# Mutations at a charged helical surface: an antibody Fv against a DUF6966 domain-containing protein

The target is a DUF6966 domain-containing protein from Nocardioidaceae. The surface considered here is helical and chemically mixed. Basic residues (K22, R26, R83) lie close to acidic ones (D84, D86, E89, E90), with a few greasy side chains (L23, L87, L91) and small or polar residues (S19, G76, G77, A79, T80, S82) between them. A binder must therefore answer charges of both signs within a small area while still finding some nonpolar contact. Every structure described here is a model, and every statement about binding is a prediction drawn from that modelled interface, not a measurement.

Target sequence: MQEREADERYDRLMVDLKSTCKLLMRYGERHWSDWMDSVRREIEAHDAHGLTRLLQAYGGMGSFNDVYLHPPDAQGGRATESRDNDLLEELRSQIWADATALLKALDRDA

The binder is an antibody Fv, and its residues are numbered sequentially along each chain.

Starting design, heavy and light chains: VH: QVQLVQSGAEVKKPGASVKVSCKASGYTFTLPRFHWVRQAPGQGLEWMGEIKLENGDTNYNEKFNTRVTMTRDTSTSTVYMELSSLRSEDTAVYYCVLEVRLGDVYVMGYWGQGTTVTVSS VL: DIQLTQSPSFLSASVGDRVTITCSASTSSDDLEWYQQKPGKAPKLLIYTVDSLHSGVPSRFSGSGSGTEFTLTISSLQPEDFATYYCHQDGGDPFTFGQGTKLEIK

Co-folded model of the target and the binder:
Amino acid sequence: MQEREADERYDRLMVDLKSTCKLLMRYGERHWSDWMDSVRREIEAHDAHGLTRLLQAYGGMGSFNDVYLHPPDAQGGRATESRDNDLLEELRSQIWADATALLKALDRDA
Amino acid sequence: QVQLVQSGAEVKKPGASVKVSCKASGYTFTLPRFHWVRQAPGQGLEWMGEIKLENGDTNYNEKFNTRVTMTRDTSTSTVYMELSSLRSEDTAVYYCVLEVRLGDVYVMGYWGQGTTVTVSS
Amino acid sequence: DIQLTQSPSFLSASVGDRVTITCSASTSSDDLEWYQQKPGKAPKLLIYTVDSLHSGVPSRFSGSGSGTEFTLTISSLQPEDFATYYCHQDGGDPFTFGQGTKLEIK
């Protein structure tokens, strides 16, 4: 991975984690918002453990991949619910791709 | 660079149907969502509905629900809007719109050039 | 449906003026956008989520408000700002627009 690509992935990952925290909190998903903010802070501190922890959130039943945003009134705002769940899917897919690439690059250099 | 290119202007008789196409290029998101918005001459903007490119799921403004059909072709990144039982009141410019992701929201950000549909006797 | 009512419907102002356009929503919303439309052109996004400036939009444009009352401000009007301005909500189904405010430059 070239240095420029790694910088772009890091910058996007940090923005996307912040966006994910905000989106999760709008729907009251405090557990996953706190989890993502915790790993974001570790990655910001250049702790590679943060990347490993982040990727662990994607495994198994009940994982981050299973999160679906439920508005309190399921009868209202159906277009917004659909858009926000699509946004969450985009965010977690991009986060996975960037974190995986960054961790792989660290392993090759180790 | 995102570009939306719509099909050309149409002249129709009352009672006919019109189908407008919108070809998208240059976007990078995996779940693009399109909207159709129309504007009658000298009037404001009116949201008609939305379609997801990936799976064709639609959500129509109830005002148009019995007359509008939105479809897509994923292989060409093209969405379509068909309006049936045309009336003179349907004379408008029809815009396709692609959502843009801005942080933690999607908003209508990329607009096609518009397609003029004229319904006259 | 969430109705958006803009005020004024027409506004005439001079280059350099500070211009304010108001949008009133029938129900509280956090998902309010402002669009600019010039004759013969598609609308252009200016402001999203009430007060966030879209990339490439001049800093003389700003948005503010909360609840049901929202404002678009142009701090120093320029000749290229001649247009019709629309507020838009995408927090409730169906998505709706204000009736528009036509800004004329004297």
């Amino acid at each position: 991975m070239q240095e420029r690509e790694a910088d772009e992935r890091y910058d996007r990952l940090m923005v996307d984690l912040k966006s994910t925290c905000k989106l999760l909190m709008r729907y009251g998903e405090r557990h996953w918002s706190d989890w993502m903010d915790s790993v974001r802070r570790e990655i910001e501190a250049h702790d590679a453990h943060g990347l490993t922890r982040l990727l662990q959130a994607y495994g198994g039943m009940g994982s981050f991949n299973d999160v679906y945003l439920h508005p309190p009134d399921a009868q209202g705002g159906r277009a917004t619910e659909s858009r926000d769940n699509d946004l969450l899917e985009e965010l977690r897919s991009q986060i996975w791709a960037d974190a995986t690439a960054l961790l792989k690059a660290l392993d090759r250099d180790a | 660079q995102v570009q939306l290119v719509q099909s050309g202007a149409e002249v129709k008789k009352p009672g006919a149907s019109v189908k407008v196409s919108c070809k998208a290029s240059g976007y990078t998101f995996t779940l693009p969502r399109f909207h159709w918005v129309r504007q009658a001459p000298g009037q404001g903007l009116e949201w008609m509905g939305e379609i997801k490119l990936e799976n064709g799921d639609t959500n129509y403004n109830e005002k148009f629900n019995t007359r509008v059909t939105m479809t897509r072709d994923t292989s060409t990144s093209t969405v379509y809007m068909e309006l049936s039982s045309l009336r003179s009141e349907d004379t408008a410019v029809y815009y396709c719109v692609l959502e843009v992701r801005l942080g933690d929201v999607y908003v209508m950000g990329y607009w096609g050039q518009g397609t003029t549909v004229t319904v006259s006797s | 449906d969430i109705q958006l009512t803009q005020s004024p419907s027409f506004l005439s102002a001079s280059v350099g003026d500070r211009v304010t356009i108001t949008c009133s929503a029938s129900t509280s919303s956090d998902d309010l956008e402002w669009y600019q439309q010039k004759p013969g052109k598609a609308p252009k996004l200016l402001i999203y989520t009430v007060d966030s400036l879209h990339s490439g939009v001049p800093s003389r444009f700003s948005g503010s408000g909360s609840g049901t009352e929202f404002t678009l401000t142009i701090s120093s009007l320029q000749p290229e700002d001649f247009a019709t301005y629309y507020c838009h909500q995408d927090g409730g189904d169906p998505f709706t627009f204000g009736q528009g405010t036509k800004l004329e430059i004297k």

In the starting model, heavy-chain R33 and K52 form salt bridges with target D86, while heavy-chain E99 and light-chain D90 do the same with target R83. Heavy-chain D104 pairs with target R26, and heavy-chain R101 with target D16. Heavy-chain L31 lies against target D86 and E90, heavy-chain Y106 against R83, D86 and L87, and light-chain F95 against A79 and R83.

## Heavy-chain positions 31 and 106

Engineered into the template, the heavy-chain L31F + Y106W mutations are predicted to tighten binding to the target. In CDR-H1, L31 touches target D86 and E90; F31 keeps both, along with its backbone hydrogen bond to E90, and adds E89. In CDR-H3, W106 retains the backbone hydrogen bond to target R83 and gains a side-chain hydrogen bond to the R83 backbone. It still covers R83 and L87, but exchanges D86 for E90. Some contacts elsewhere disappear, including the heavy-chain T30 hydrogen bond to E90. The larger aromatic surfaces probably help, though the two mutations are not separated. Both are carried into the new template.

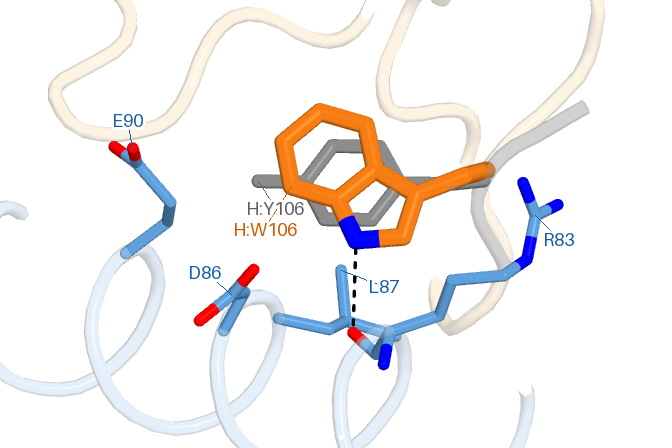
Close-up of heavy-chain Y106W, with the old side chain in gray, the new one in orange and target residues R83, D86, L87 and E90 in blue. These views use one predicted model apiece and draw its polar contacts as dashes; the text follows the consensus of the predictions, so the two can differ.

## Heavy-chain position 33 and its neighbours

Heavy-chain R33Y + light-chain D90L is predicted to impair binding, and by a large margin. R33, in CDR-H1, forms a salt bridge with target D86 but also sits near R83, which carries the same charge. Y33 relieves that clash and lies against both residues, yet offers D86 only a hydrogen bond. In CDR-L3, D90 has just a slight contact with target R83, and L90 has none that lasts. Heavy-chain E50 gains a salt bridge with R83, while W106 loses its backbone hydrogen bond to the same residue. Replacing charged side chains with uncharged ones may be costly here, but the pair does not show which mutation matters more. The template stands.

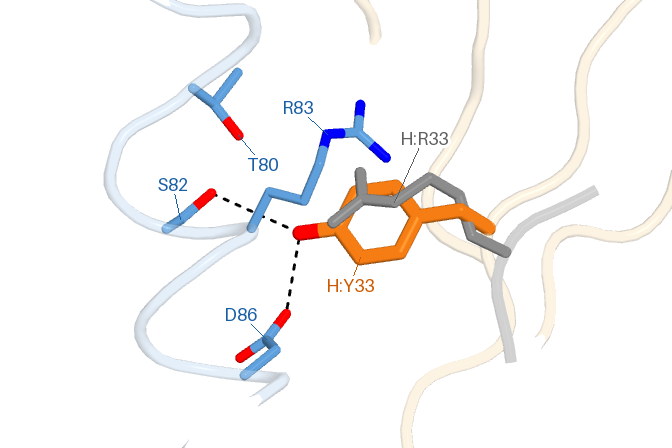
Close-up of heavy-chain R33Y, with target residues T80, S82, R83 and D86.

Heavy-chain R33Q + K52R + V105M — predicted call: much worse. In the template, R33 and K52 both form salt bridges with target D86, and V105 brushes R26 and L87. The model does not place this variant reliably against the target, so its new contacts cannot be read. Glutamine would remove one positive charge facing D86, whereas arginine at 52 would keep one, so the loss of charge at 33 is a possible factor. The three mutations remain entangled, and none is kept.

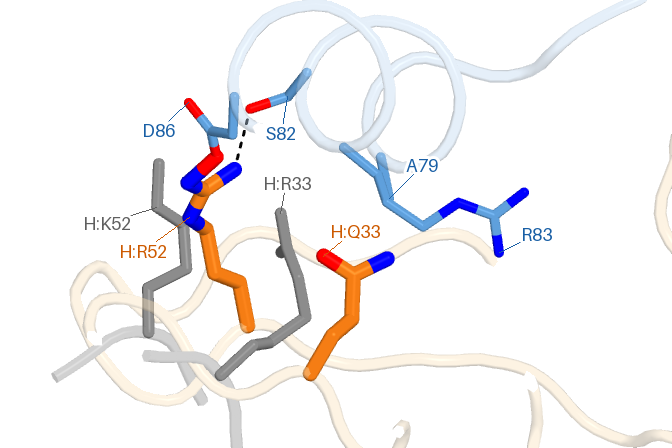
Close-up of heavy-chain R33Q and K52R, with target residues A79, S82, R83 and D86.

## Heavy-chain position 101

The modelled interaction between the target and the heavy-chain R101I variant benefits. R101, in CDR-H3, forms a salt bridge with target D16 and lies against L87 and L91. I101 gives up the salt bridge and the L91 contact, but stays against L87 and reaches E90. Nearby, heavy-chain G103 gains a backbone hydrogen bond to target S19, and D104 gains contact with L23. A nonpolar side chain probably suits the greasy L87 better than a charged one does. This single mutation joins the template.

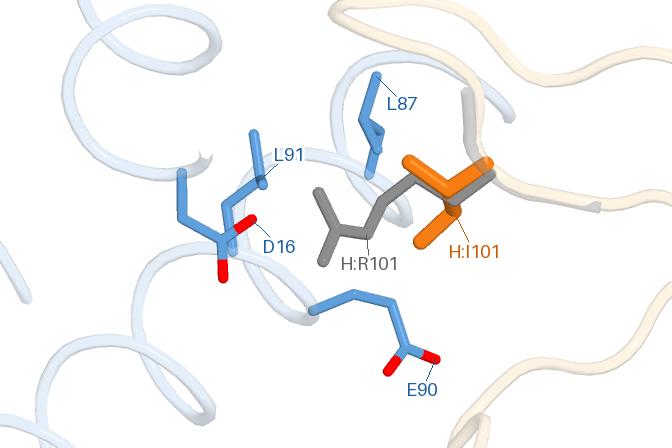
Close-up of heavy-chain R101I, with target residues D16, L87, E90 and L91.

## Heavy-chain positions 33, 50 and 104

If heavy-chain R33Y is engineered into this binder on its own, the target is expected to find it a looser partner. R33 now holds target D86 through a salt bridge and S82 through a hydrogen bond, despite its proximity to the like-charged R83. Y33 touches R83 and D86 and keeps a hydrogen bond to D86, but the link to S82 is gone. Losing the charge pairing with D86 is the likeliest reason. R33 stays in the template.

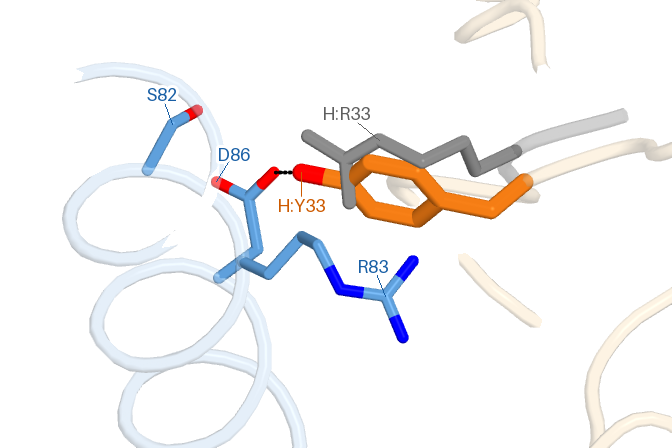
Close-up of heavy-chain R33Y, with target residues S82, R83 and D86.

In the heavy-chain R33E + E50V + D104F variant, the binder's predicted hold on the target is far weaker. The template's R33 engages target S82, R83 and D86; E50, in CDR-H2, has no lasting contact; and D104 forms a salt bridge and a backbone hydrogen bond with R26 while touching K22 and L23. No dependable arrangement of the variant emerges, so there are no new contacts to compare. E33 would bring a negative charge towards acidic D86, and F104 would take one away from basic R26. Either change could be harmful, but they cannot be told apart here. The template is unchanged.

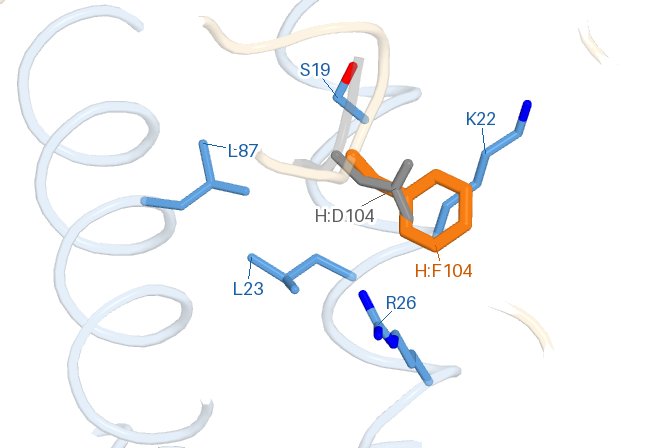
Close-up of heavy-chain D104F, with target residues S19, K22, L23, R26 and L87.

## Heavy-chain position 99 and the light-chain CDR-L3

Engineered into the template, the heavy-chain E99L mutation is predicted to loosen binding to the target. E99, in CDR-H3, forms a salt bridge with target R83; L99 has only a glancing contact there. Light-chain D90 partly fills in, gaining a backbone hydrogen bond to R83 and resting against it, while heavy-chain D104 loses contact with L23. An uncharged leucine cannot replace the charge pairing with R83, which probably accounts for the decline. E99 remains.

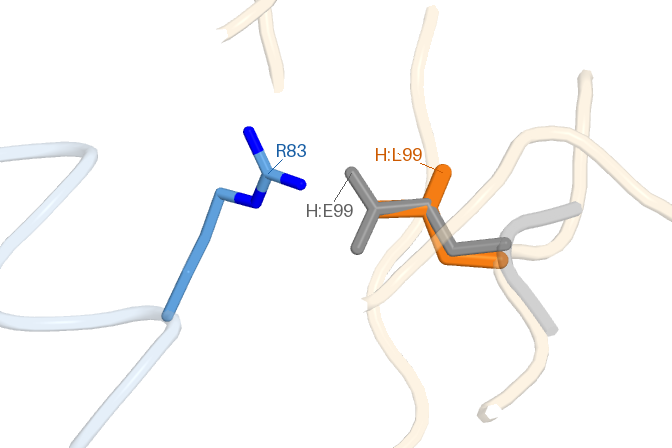
Close-up of heavy-chain E99L, with target residue R83.

Light-chain P94T is predicted to make no difference to binding. P94 lies in CDR-L3 without a lasting target contact, and T94 has none either. With nothing gained or lost at the interface, a neutral prediction is unsurprising. The template keeps P94.

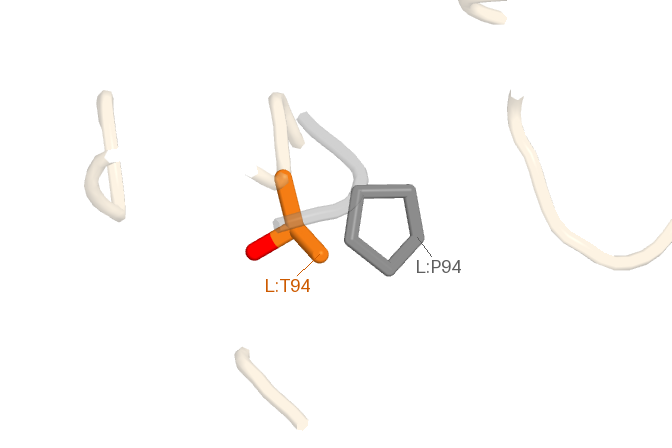
Close-up of light-chain P94T, with no target residue close enough to be drawn.

Light-chain F95G — predicted call: no difference. F95 lies against target R83, and G95, lacking a side chain, leaves that contact empty. The contact appears to contribute little in this template, although the model does not show what makes up for it. F95 is retained.

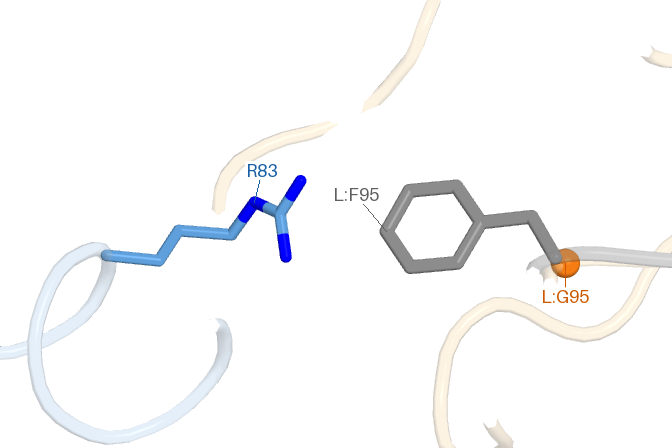
Close-up of light-chain F95G, with target residue R83.

The modelled interaction between the target and the light-chain G91S variant is unaffected. G91 makes only a marginal contact with target T80, and S91 does the same. The small added hydroxyl finds no new partner, consistent with the flat result. The template keeps G91.

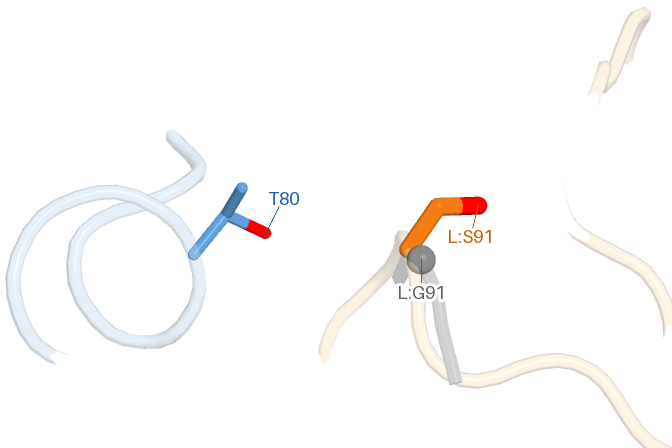
Close-up of light-chain G91S, with target residue T80.

If heavy-chain E99R is engineered into this binder, the target is expected to find it a looser partner. E99 pairs with target R83, but R99 has the same charge as R83 and makes no lasting contact with the target. Light-chain D93 picks up a salt bridge with R83, which evidently does not compensate in the prediction. Charge reversal is the probable cause, and E99 stays.

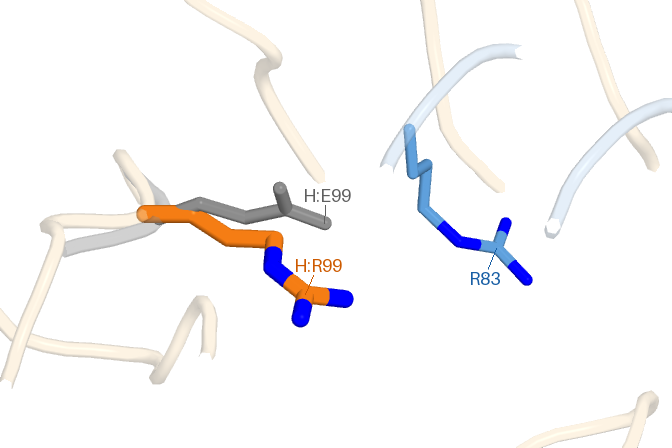
Close-up of heavy-chain E99R, with target residue R83.

## Heavy-chain positions 29, 33 and 99

In the heavy-chain F29S + R33Y + E99L variant, the binder's predicted hold on the target is stronger. F29, in CDR-H1, only grazes target E90, whereas S29 forms a hydrogen bond with it. R33 gives up its salt bridge with D86, but Y33 forms hydrogen bonds with both S82 and D86 and lies against R83 and D86. L99 loses the salt bridge with R83, and heavy-chain N59 gains contact with A79.

This same template is predicted to bind less well with R33Y alone or with E99L alone, so the gain depends on the combination. Polar S29 may contribute through E90, but F29S is not tested by itself, and the contacts do not settle how the credit is shared. All three mutations enter the template.

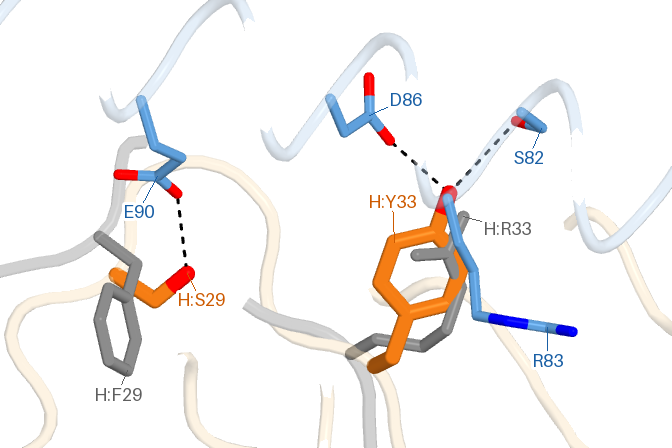
Close-up of heavy-chain R33Y and F29S, with target residues S82, R83, D86 and E90.

## Heavy-chain positions 103 and 104

Engineered into the template, the heavy-chain G103I + D104E mutations are predicted to loosen binding to the target severely. G103 has slight contact with target S19, L87 and L91; I103 lies against S19 and forms a backbone hydrogen bond to it. D104 holds R26 through a salt bridge and a backbone hydrogen bond, and E104 loses both, touching K22 and L23 instead. Light-chain D31 forms a replacement salt bridge with R26, but heavy-chain F31 loses its backbone hydrogen bond to E90.

Glutamate has the same charge as aspartate but is longer, so size as well as charge may matter at 104. The bulk added at 103 could be equally responsible. Neither mutation is kept.

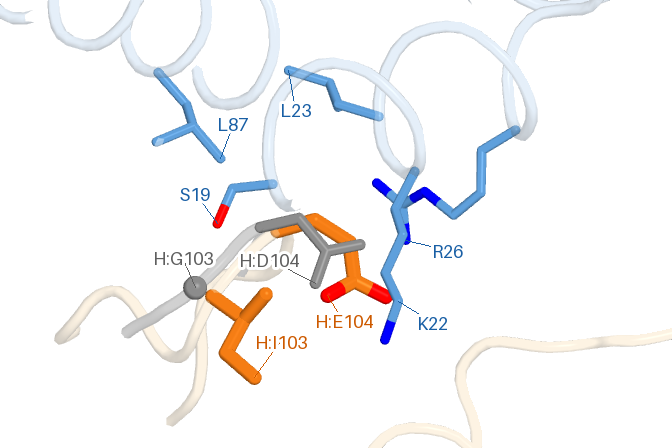
Close-up of heavy-chain D104E and G103I, with target residues S19, K22, L23, R26 and L87.

## Light-chain position 94

Light-chain P94T is predicted to improve binding in this template. Neither P94 nor T94 has a lasting contact with the target, just as in the earlier test of this mutation. The differences lie elsewhere: heavy-chain Y33 gains a side-chain hydrogen bond to the S82 backbone, heavy-chain E50 comes to rest against R83, and light-chain D90 forms a salt bridge with R83. These gains fit the prediction, but the contacts do not reveal how position 94 brings them about. The effect evidently depends on the surrounding sequence. T94 joins the template.

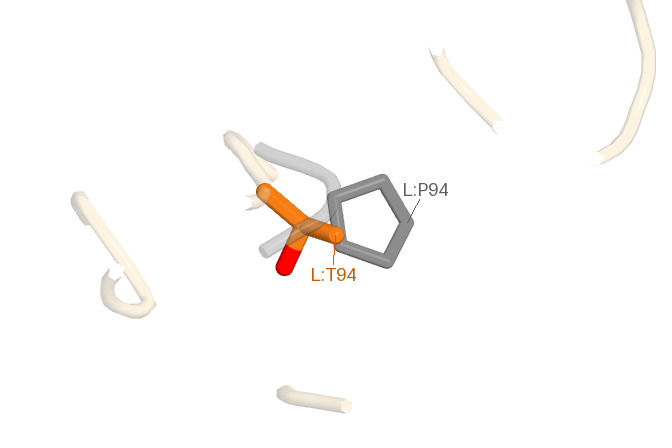
Close-up of light-chain P94T, with no target residue close enough to be drawn.

## Heavy-chain position 33 and light-chain position 93

Heavy-chain Y33H + light-chain D93L — predicted call: worse. Y33 has hydrogen bonds to target S82 and D86 and lies against R83 and D86. H33 keeps the R83 contact and a hydrogen bond to D86, but loses its links to S82. D93 skims target residues G76 to T80, and L93 has no lasting contact. Heavy-chain K52 gains a hydrogen bond to S82, while E50 loses its contact with R83. The smaller histidine ring probably covers less of the target than tyrosine does, though D93L may share the blame. The template keeps Y33 and D93.

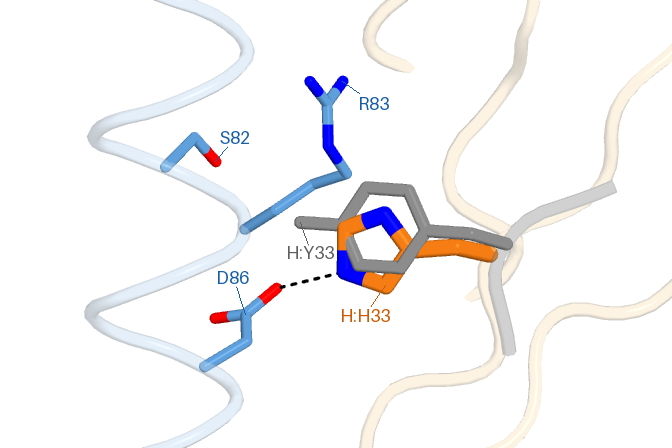
Close-up of heavy-chain Y33H, with target residues S82, R83 and D86.

## Heavy-chain position 101 and target L87

The modelled interaction between the target and the heavy-chain I101T variant is unaffected. I101 lies against target L87 and E90. T101 keeps the L87 contact and meets E90 through a hydrogen bond instead. A polar contact with an acidic residue probably offsets the lost nonpolar one. I101 remains in the template.

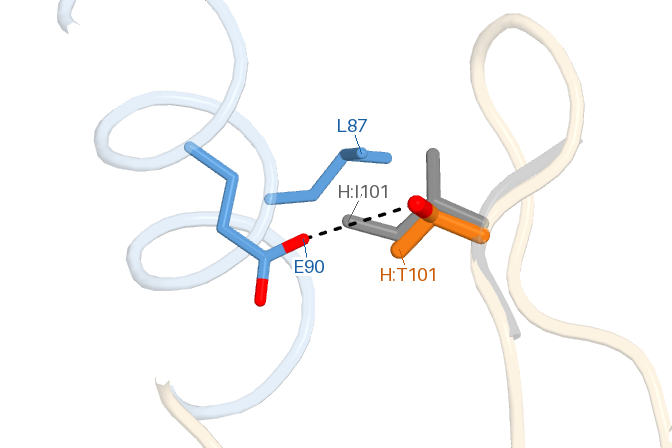
Close-up of heavy-chain I101T, with target residues L87 and E90.

## The best predicted design

The best design is the template that carries heavy-chain F29S, L31F, R33Y, E99L, R101I and Y106W together with light-chain P94T. It is predicted to bind far better than the starting design, and its interface is modelled with confidence.

Final design, heavy and light chains: VH: QVQLVQSGAEVKKPGASVKVSCKASGYTSTFPYFHWVRQAPGQGLEWMGEIKLENGDTNYNEKFNTRVTMTRDTSTSTVYMELSSLRSEDTAVYYCVLLVILGDVWVMGYWGQGTTVTVSS VL: DIQLTQSPSFLSASVGDRVTITCSASTSSDDLEWYQQKPGKAPKLLIYTVDSLHSGVPSRFSGSGSGTEFTLTISSLQPEDFATYYCHQDGGDTFTFGQGTKLEIK

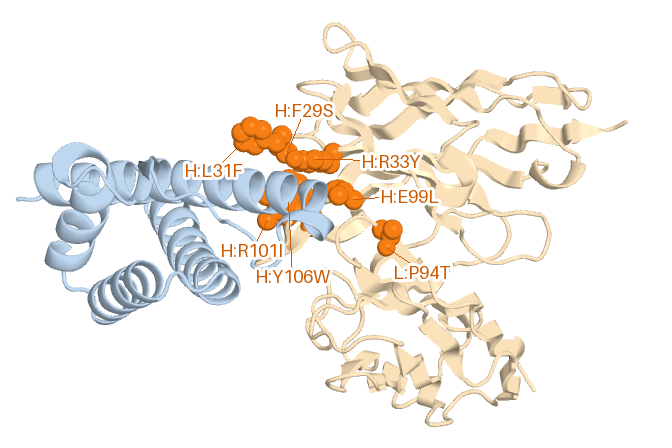
The whole final complex, with the target in pale blue, the binder in pale orange and the side chains that differ from the start shown as orange spheres.

## What this target wants from a binder

The predictions favor a heavy chain that carries most of the interface and answers the charges of target R26, R83 and D86 with suitable partners. Around target E90, they favor a serine at heavy-chain 29 and a phenylalanine at 31, while a tryptophan at 106 covers R83, D86 and L87. The evidence for each is shared with other mutations, since none of the three is tested alone.

Position 33 should engage target S82, R83 and D86 together. Tyrosine does this well alongside S29 and L99, but arginine is favored over tyrosine when F29 and E99 are present. Glutamine, glutamate and histidine all appear in weaker variants, always with other mutations. Position 99 depends on context in the same way: leucine belongs with S29 and Y33, whereas with F29 and R33 glutamate is favored over both leucine and arginine.

At position 101, next to target L87, a modest uncharged side chain is preferred to arginine, and isoleucine and threonine are predicted to serve equally well. At 104, aspartate is the safest choice for holding target R26. Both variants that replace it fare much worse, although each carries other mutations. Heavy-chain K52 is best left to pair with D86, again with the caution that its only replacement is tested in a group.

In the light chain, D90 offers a negative charge to target R83, and its replacement by leucine appears only in a much weaker pair. Positions 91 and 95 look tolerant, at least in the template where they are tested. Threonine at 94 helps only in the later sequence context. Above all, the predictions advise caution in removing or reversing a charge that pairs with target R83 or D86 without testing neighbouring mutations alongside it. The salt bridge to D16 is different, since giving it up at position 101 is predicted to help. A mutation that fails or falls flat in one context can succeed in another.